The target was a GTPase from Oxalobacteraceae.

Target sequence: MTLTTLVSGARASTREAAIHAAIEADLAAQGSLQSTALILEGLSDGKFESTMPPGLDIKRIAPGCFCCIGNLTLRVTLNRILRKPPARLYISIADSTHLPQISAFLSSAPYDTLLELTPDLGCAA

Starting minibinder sequence: SEAEARIERFIAIMRKRLKEGEDPRILEQILERVLRRVKDKRARRRVRALLRLIRRKRRRKRRARARASRN

Structure prediction before any mutation:
């Protein structure tokens, strides 16, 4: 089972800072970092990746493509990650109004037996 | 203990992030996650102390915004 957390907020930099803090919390609670994958909505500026511990599996999805019809982009990206299932997954989502349908998607077969959703992290105003 | 030391370093990082202006709602959520996972009583007390500080700061900001919007 992969522990999965949705992270929402309008600005990519804020969501990515939240993920960085969450990874620091994982390290503090566990003493070491288990295998961790990130699915990030937004374009890379290079700074976030350079601040991360080595060995993260980071996938980026172009802004606005995350909740296309049938969640196709998420499905393809997630299936690639799950070929080597990580212990931990963070998914960065710009539009918090999509959280309920994405949660439902991740709770549906085949992901319901592969992922365990944890409480969302949200920086909504 | 080693767990205590890890939590103290984490608290220092979170305090620095708070001072640098990171979203306190996110930091509150992160600290609540840590509090659910950590068993050591001294470490839990330290996490709760920072959580109370963040919650106080959020209350002060909400009150200040309410006063400003009435003017």
């Amino acid at each position: 089972m992969t522990l999965t957390t949705l992270v929402s907020g309008a600005r990519a930099s804020t969501r990515e800072a939240a993920i960085h803090a969450a990874i620091e919390a994982d390290l503090a609670a566990q003493g070491s970092l288990q295998s961790t994958a990130l699915i990030l909505e937004g374009l890379s500026d290079g700074k976030f990746e350079s601040t991360m511990p080595p060995g993260l599996d980071i996938k980026r999805i172009a802004p606005g493509c995350f909740c296309c019809i049938g969640n196709l982009t998420l499905r393809v990206t997630l299936n690639r990650i799950l070929r080597k299932p990580p212990a931990r997954l963070y998914i960065s989502i710009a539009d918090s109004t999509h959280l309920p349908q994405i949660s439902a998607f991740l709770s549906s077969a085949p992901y319901d037996t592969l992922l365990e959703l944890t409480p969302d992290l949200g920086c909504a105003a | 203990s080693e767990a205590e030391a890890r939590i103290e370093r984490f608290i220092a990082i979170m305090r620095k992030r708070l001072k640098e202006g990171e979203d306190p709602r996110i930091l509150e959520q992160i600290l609540e996650r840590v509090l659910r996972r950590v068993k050591d009583k001294r470490a839990r007390r330290r996490v709760r102390a920072l959580l109370r500080l963040i919650r106080r700061k959020r209350r002060r900001k909400r009150r200040a915004r309410a006063r400003a919007s009435r003017n």

All structures and binding outcomes described here were predicted by computer, not measured.

The first variant put alanine in place of Arg6, a residue of the binder's first helix that hydrogen-bonded to the backbone of target Ala28 and rested against Gly31. Predicted affinity was far lower, and the starting design remained the running best. The variant could not be placed reliably on the target, perhaps because a methyl group has neither the reach nor the hydrogen-bond donors of arginine.

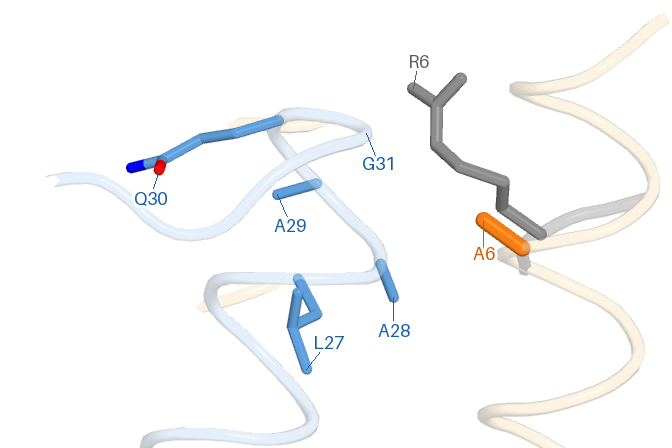
Alanine in place of Arg6, overlaid on the earlier pose near target Ala28 and Gly31, with the old side chain gray, the new one orange and target residues blue. Throughout, dashed lines are the polar contacts of just the one model drawn; the description keeps to bonds found in a majority of the models.

Isoleucine was then tried in place of Arg33, on the second helix. The arginine formed a salt bridge with target Asp26 and a hydrogen bond with Tyr90, while lying near the like charge of Arg88. The swap was expected to hurt severely. No dependable binding mode emerged, suggesting that the two polar bonds were worth more than any relief from repulsion.

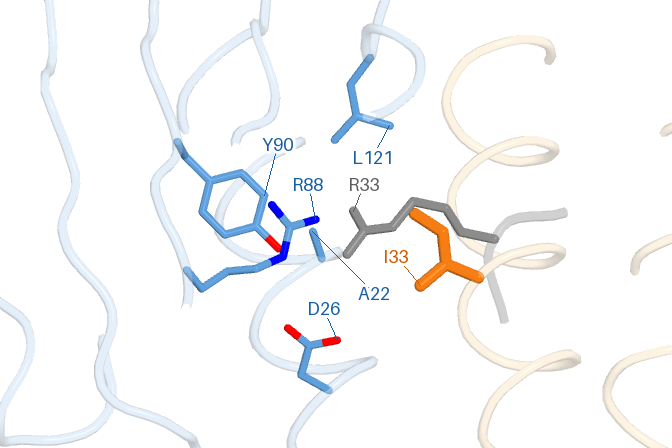
Isoleucine in place of Arg33, with target Asp26, Arg88 and Tyr90.

The next variant combined leucine in place of Ala3, which had no lasting target contact, with alanine in place of Arg6, the partner of target Ala28 and Gly31. Predicted affinity fell steeply, and the arrangement of the complex was uncertain. Removing Arg6 had done as much alone, so little could be learned about the leucine.

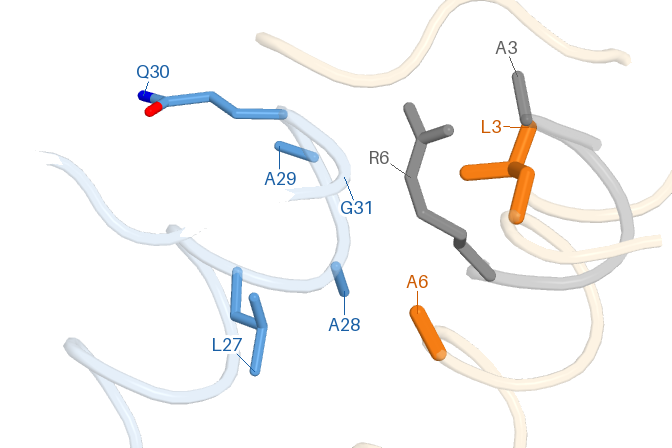
Leucine in place of Ala3 and alanine in place of Arg6, beside target Leu27 to Gly31.

On the second helix, tyrosine went in place of Gln29, which lay against target Leu121 and hydrogen-bonded to the backbone of Gly122. The result was a much lower predicted affinity, with no well-defined complex. A bulky, rigid ring probably could not meet this target loop as the flexible amide had.

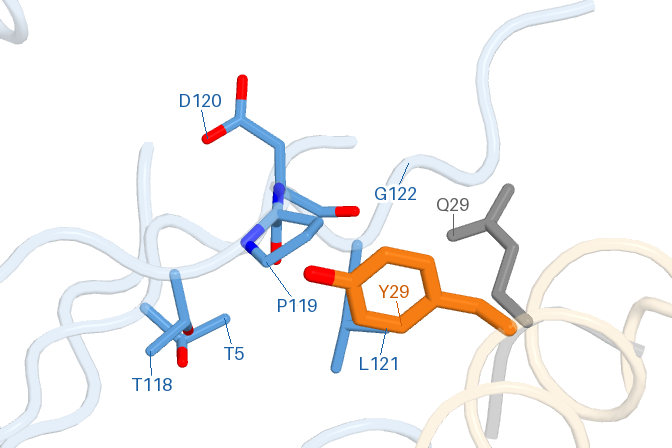
Tyrosine in place of Gln29, overlaid on the earlier pose near target Leu121 and Gly122.

Isoleucine in place of Phe10 changed a first-helix residue whose ring covered Glu24, Ala25 and Ala28 on the target helix. This was expected to hurt greatly. The isoleucine contacted target Ala28 and Ala29, while binder Arg6 lost its hydrogen bond and Ile7 its contact with Ala28. The broad ring seemed to fit this alanine-rich surface better than a shorter, branched side chain.

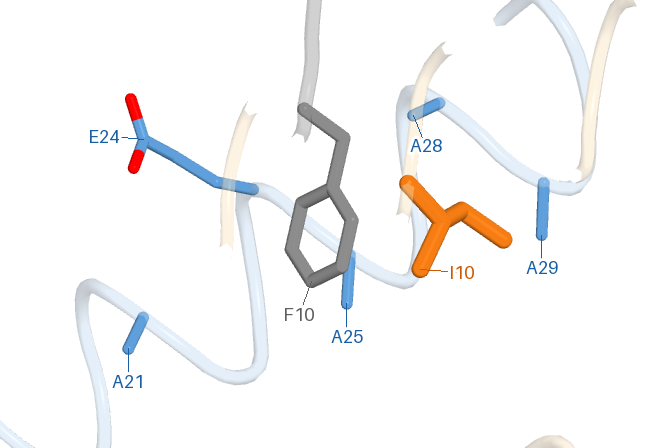
Isoleucine in place of Phe10, with target Glu24, Ala25, Ala28 and Ala29.

Two second-helix swaps came together: alanine in place of Val34 and threonine in place of Arg37. The valine sat against target Ala25, while the arginine contacted target Ala29 and formed a salt bridge with Asp26, close to Arg88. Predicted affinity dropped sharply. The smaller residues only grazed Ala25 and Ala29, respectively, and binder Arg6 lost its backbone hydrogen bond. Looser packing was a plausible cause, although neither swap was tested alone.

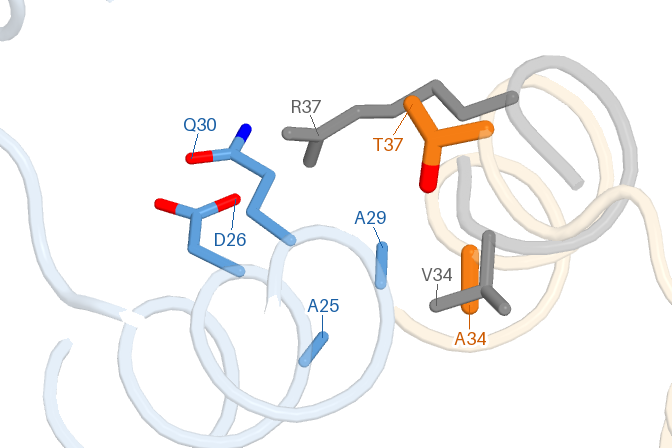
Alanine in place of Val34 and threonine in place of Arg37, with target Ala25, Asp26 and Ala29.

Another pair put leucine in place of Arg17 and valine in place of Ile26. From the first helix, Arg17 hydrogen-bonded to target His20 and the Ala17 backbone, lay against His20 and Ala21, and formed a salt bridge with Glu24. From the second, Ile26 touched target Ala18, Leu121, Gly122 and Cys123. Together the swaps were expected to hurt badly. Leucine retained only Ala21, valine only Ala18 and Cys123, and the hydrogen bond from binder Gln29 moved from target Gly122 to the Asp120 backbone. Losses at either position could have been responsible.

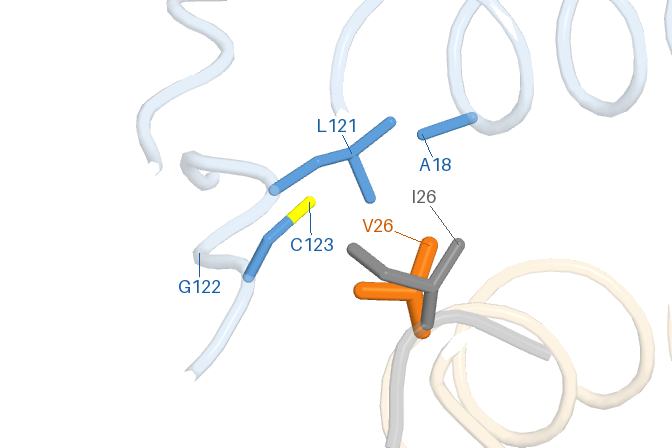
Valine in place of Ile26, with target Ala18, Leu121, Gly122 and Cys123.

Leucine in place of Arg17 was also tested alone, at the position that engaged target Ala17, His20, Ala21 and Glu24. Predicted affinity was again far lower. Leucine merely brushed Ala17 and Ala21. Binder Arg9 gained a salt bridge with Glu24, but Arg6 lost its hydrogen bond, Ile26 its contact with target Leu121, and Arg33 its salt bridge. The polar bonds of Arg17 therefore appeared to help seat both binder helices.

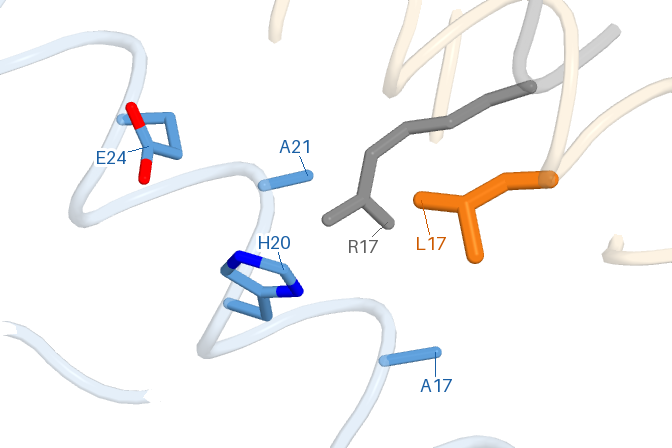
Leucine in place of Arg17, with target Ala17, His20, Ala21 and Glu24.

Leucine in place of Ala3 was likewise tested alone, early in the first helix, where alanine made no consistent contact. Predicted affinity was higher, and this variant became the running best. The leucine only skimmed target Ala28, while binder Ile7 ceased to pack against that residue, so the contacts did not readily explain the gain.

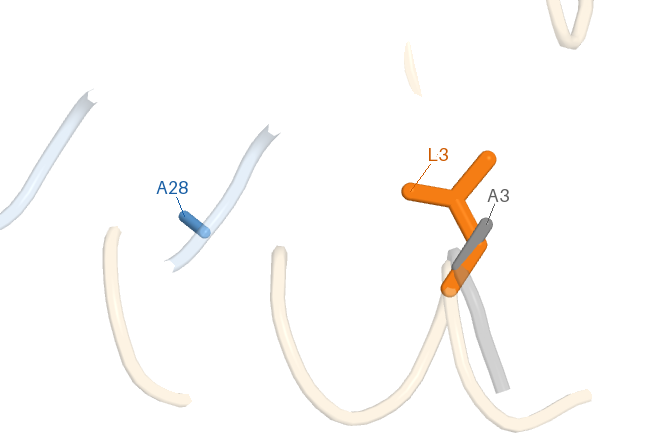
Leucine in place of Ala3, beside target Ala28.

With Leu3 carried forward, histidine was put in place of Asp23, a binder loop residue that hydrogen-bonded to the backbone of target Ala124. Predicted affinity was about the same, and the swap was not kept. Histidine found no stable partner, and binder Ile26 lost its contact with target Leu121, which suggested that neither lost interaction was essential.

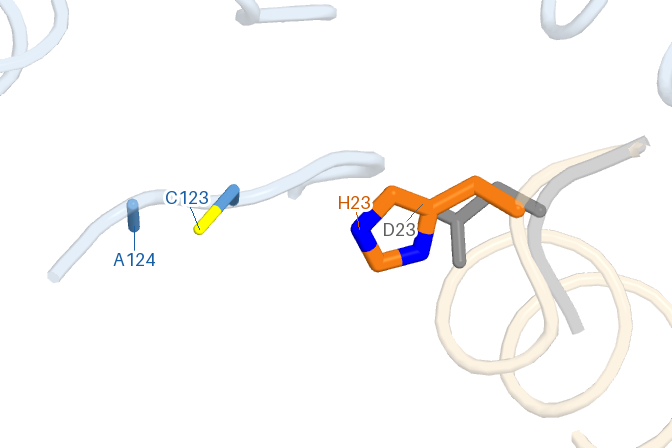
Histidine in place of Asp23, with target Cys123 and Ala124.

Valine in place of Ile13 shortened a first-helix side chain that lightly touched target Glu24. It was expected neither to help nor to hurt, and the running best stood. Valine made the same faint contact, so the missing carbon had probably contributed little.

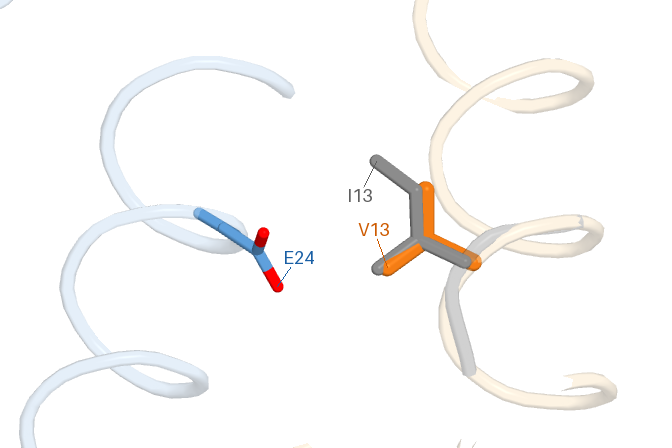
Valine in place of Ile13, beside target Glu24.

The following variant had tyrosine in place of Ile7 and arginine in place of Gln29. The isoleucine now only grazed target Ala28, whereas the glutamine still engaged target Leu121 and the Gly122 backbone. A large fall in predicted affinity followed, and no reliable placement was found. The earlier sensitivity of Gln29 made its replacement a suspect, but the tyrosine might also have interfered.

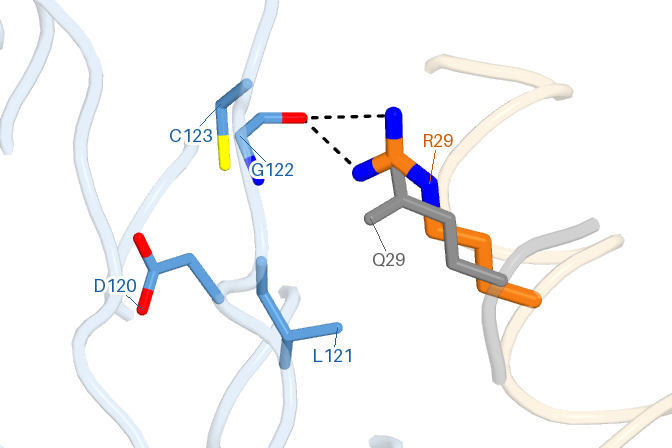
Arginine in place of Gln29, with target Asp120 to Cys123.

Glutamate in place of Arg17 was paired with aspartate in place of Glu22. The arginine held its contacts with target Ala17, His20, Ala21 and Glu24, while Glu22, in the binder loop, scarcely reached Ala17. The pair was expected to hurt severely and gave no trustworthy complex. Reversing the charge at position 17 plausibly turned attraction to Glu24 into repulsion, though the loop swap's share was unknown.

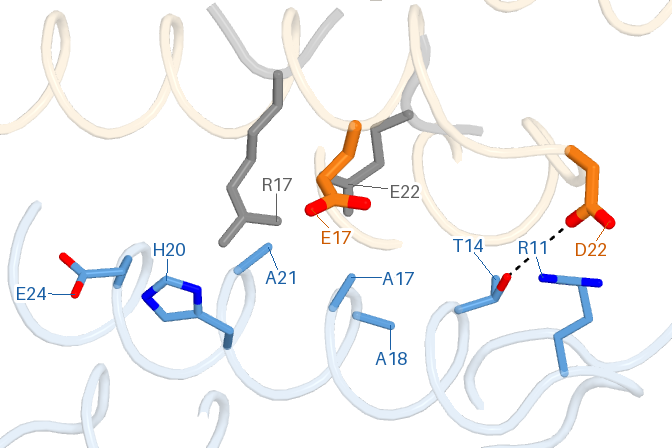
Glutamate in place of Arg17 and aspartate in place of Glu22, with target Ala17, His20, Ala21 and Glu24.

Glutamate in place of Gln29 exchanged an amide for a carboxylate beside target Leu121 and Gly122. Predicted affinity was far lower, and the binding geometry was unresolved. Since the two residues are nearly identical in shape, chemistry was the likely cause: charged glutamate cannot donate a side-chain hydrogen bond, and nearby target Asp120 may have repelled it.

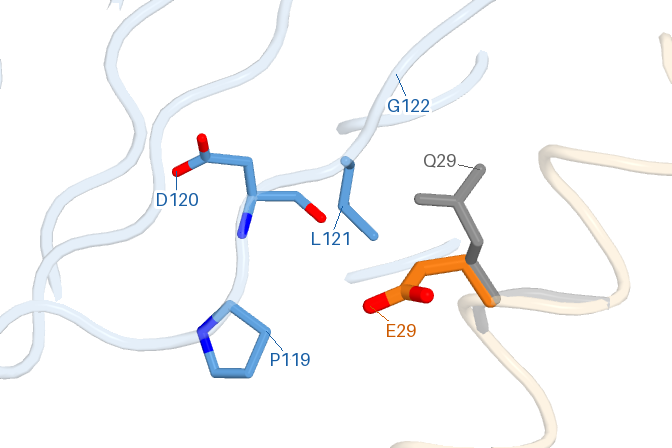
Glutamate in place of Gln29, overlaid on the earlier pose near target Asp120, Leu121 and Gly122.

Leucine was next put in place of both Arg6 and Phe10. The arginine bonded to the backbone of target Ala28 and touched Ala28 and Gly31, while the ring covered target Glu24, Ala25 and Ala28. These swaps were expected to hurt greatly, and the binder had no clear position on the target. In keeping with the single swaps at these sites, an aliphatic side chain seemed a poor substitute for the hydrogen-bond donor, the ring, or both.

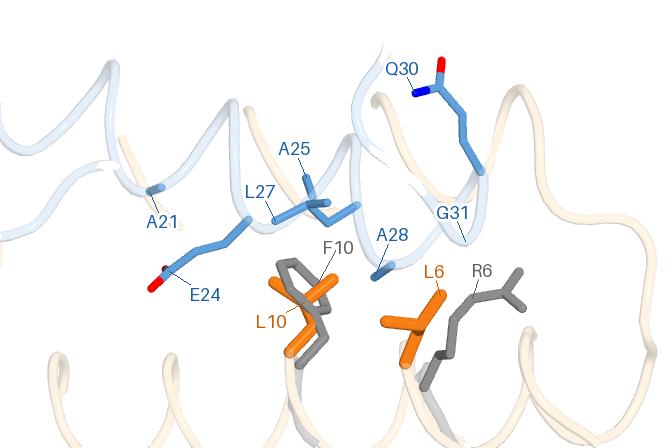
Leucine in place of Arg6 and Phe10, overlaid on the earlier pose near target Glu24, Ala25, Ala28 and Gly31.

Phenylalanine in place of Arg17 and glutamate in place of Arg37 changed the salt-bridge partners of target Glu24 and Asp26, respectively. Predicted affinity was lower, though the drop was milder than in the other Arg17 variants. The ring lay against target His20 and Ala21 without the former polar bonds, and the glutamate sat near the like charge of Asp26. Binder Glu22 gained packing against target Ala17, and Arg33 a hydrogen bond to the backbone of target Ala22. These additions and the ring's packing may have softened the loss.

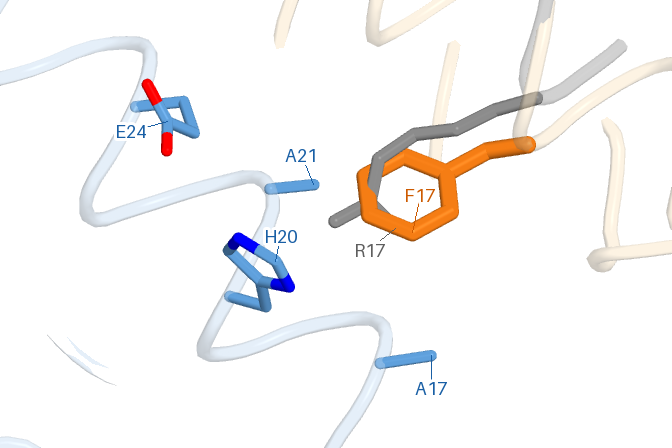
Phenylalanine in place of Arg17, with target Ala17, His20, Ala21 and Glu24.

Leucine in place of Arg17 was then combined with glutamate in place of Arg33. Arg17 had its usual bonds to the target helix, while Arg33 hydrogen-bonded to target Thr5 and Tyr90 and paired with Asp26, near Arg88. Predicted affinity fell far below that of the running best, with no convincing binding mode. The leucine had already been costly alone, and any attraction between glutamate and Arg88 apparently failed to compensate.

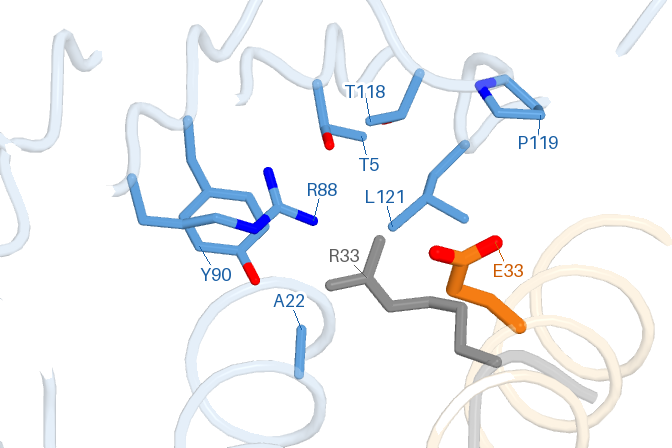
Glutamate in place of Arg33, with target Thr5, Arg88 and Tyr90.

A further variant carried leucine in place of Ile13 and threonine in place of Arg37. The isoleucine just reached target Glu24, while the arginine lay against target Asp26 and Ala29, forming a salt bridge with the former near Arg88. The combination was expected to help and became the running best. Leucine now packed against Glu24, threonine only brushed Ala29, and binder Arg33 gained packing against target Tyr90. Closer packing, less positive charge near Arg88, or both could explain the gain. Because threonine was tolerated here, its earlier pairing with alanine in place of Val34 may have suffered mainly from losing the valine.

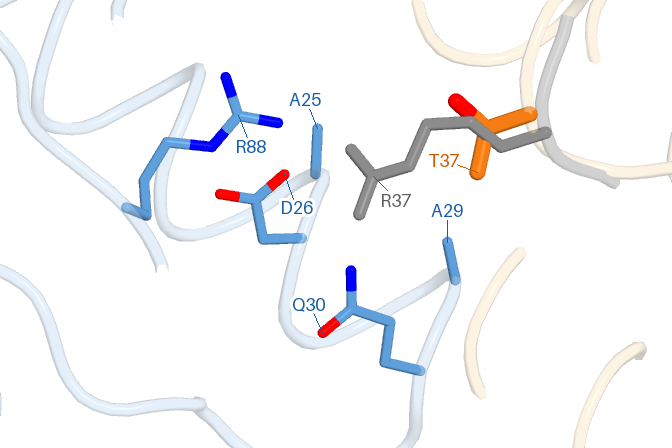
Threonine in place of Arg37, with target Asp26, Ala29 and Arg88.

This variant was the best design overall, with a confidently modelled interface and higher predicted affinity than the start. It carried leucine in place of Ala3, leucine in place of Ile13 and threonine in place of Arg37.

Final sequence: SELEARIERFIALMRKRLKEGEDPRILEQILERVLRTVKDKRARRRVRALLRLIRRKRRRKRRARARASRN

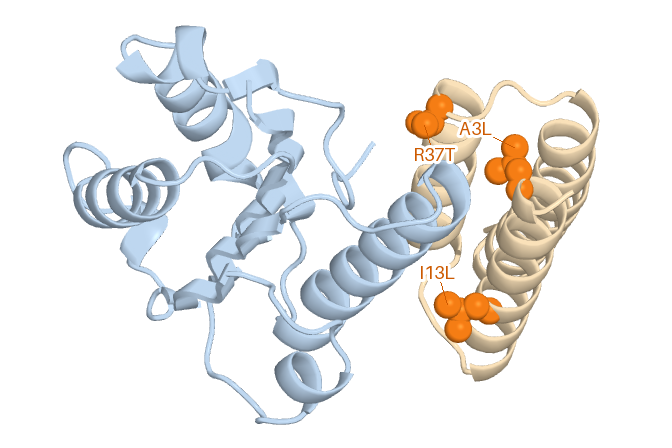
The whole final complex, with the target pale blue, the binder pale orange and the changed side chains Leu3, Leu13 and Thr37 as orange spheres.

Taken together, the predictions favored a binder that covered the target's alanine-rich helix and neighboring Leu121 with nonpolar side chains. Position 10 preferred the aromatic phenylalanine, accompanied by Met14, Ile26, Ile30 and Val34, although Met14 and Ile30 were never varied and the other two were shortened only in paired swaps. Around this patch, the predictions favored four polar binder residues: Arg6 for the backbone of target Ala28, Arg17 for His20 and the Ala17 backbone, neutral Gln29 for the Gly122 backbone, and Arg33 for Asp26 and Tyr90.

Every variant that replaced one of those four had lower predicted affinity, which argued against nonpolar or acidic substitutes there, and against added bulk or charge at position 29. Variants that trimmed the nonpolar patch were also disfavored. The predicted gains lay at the margins of the interface, with leucine at position 3, and with leucine at position 13 combined with a small, uncharged threonine at position 37.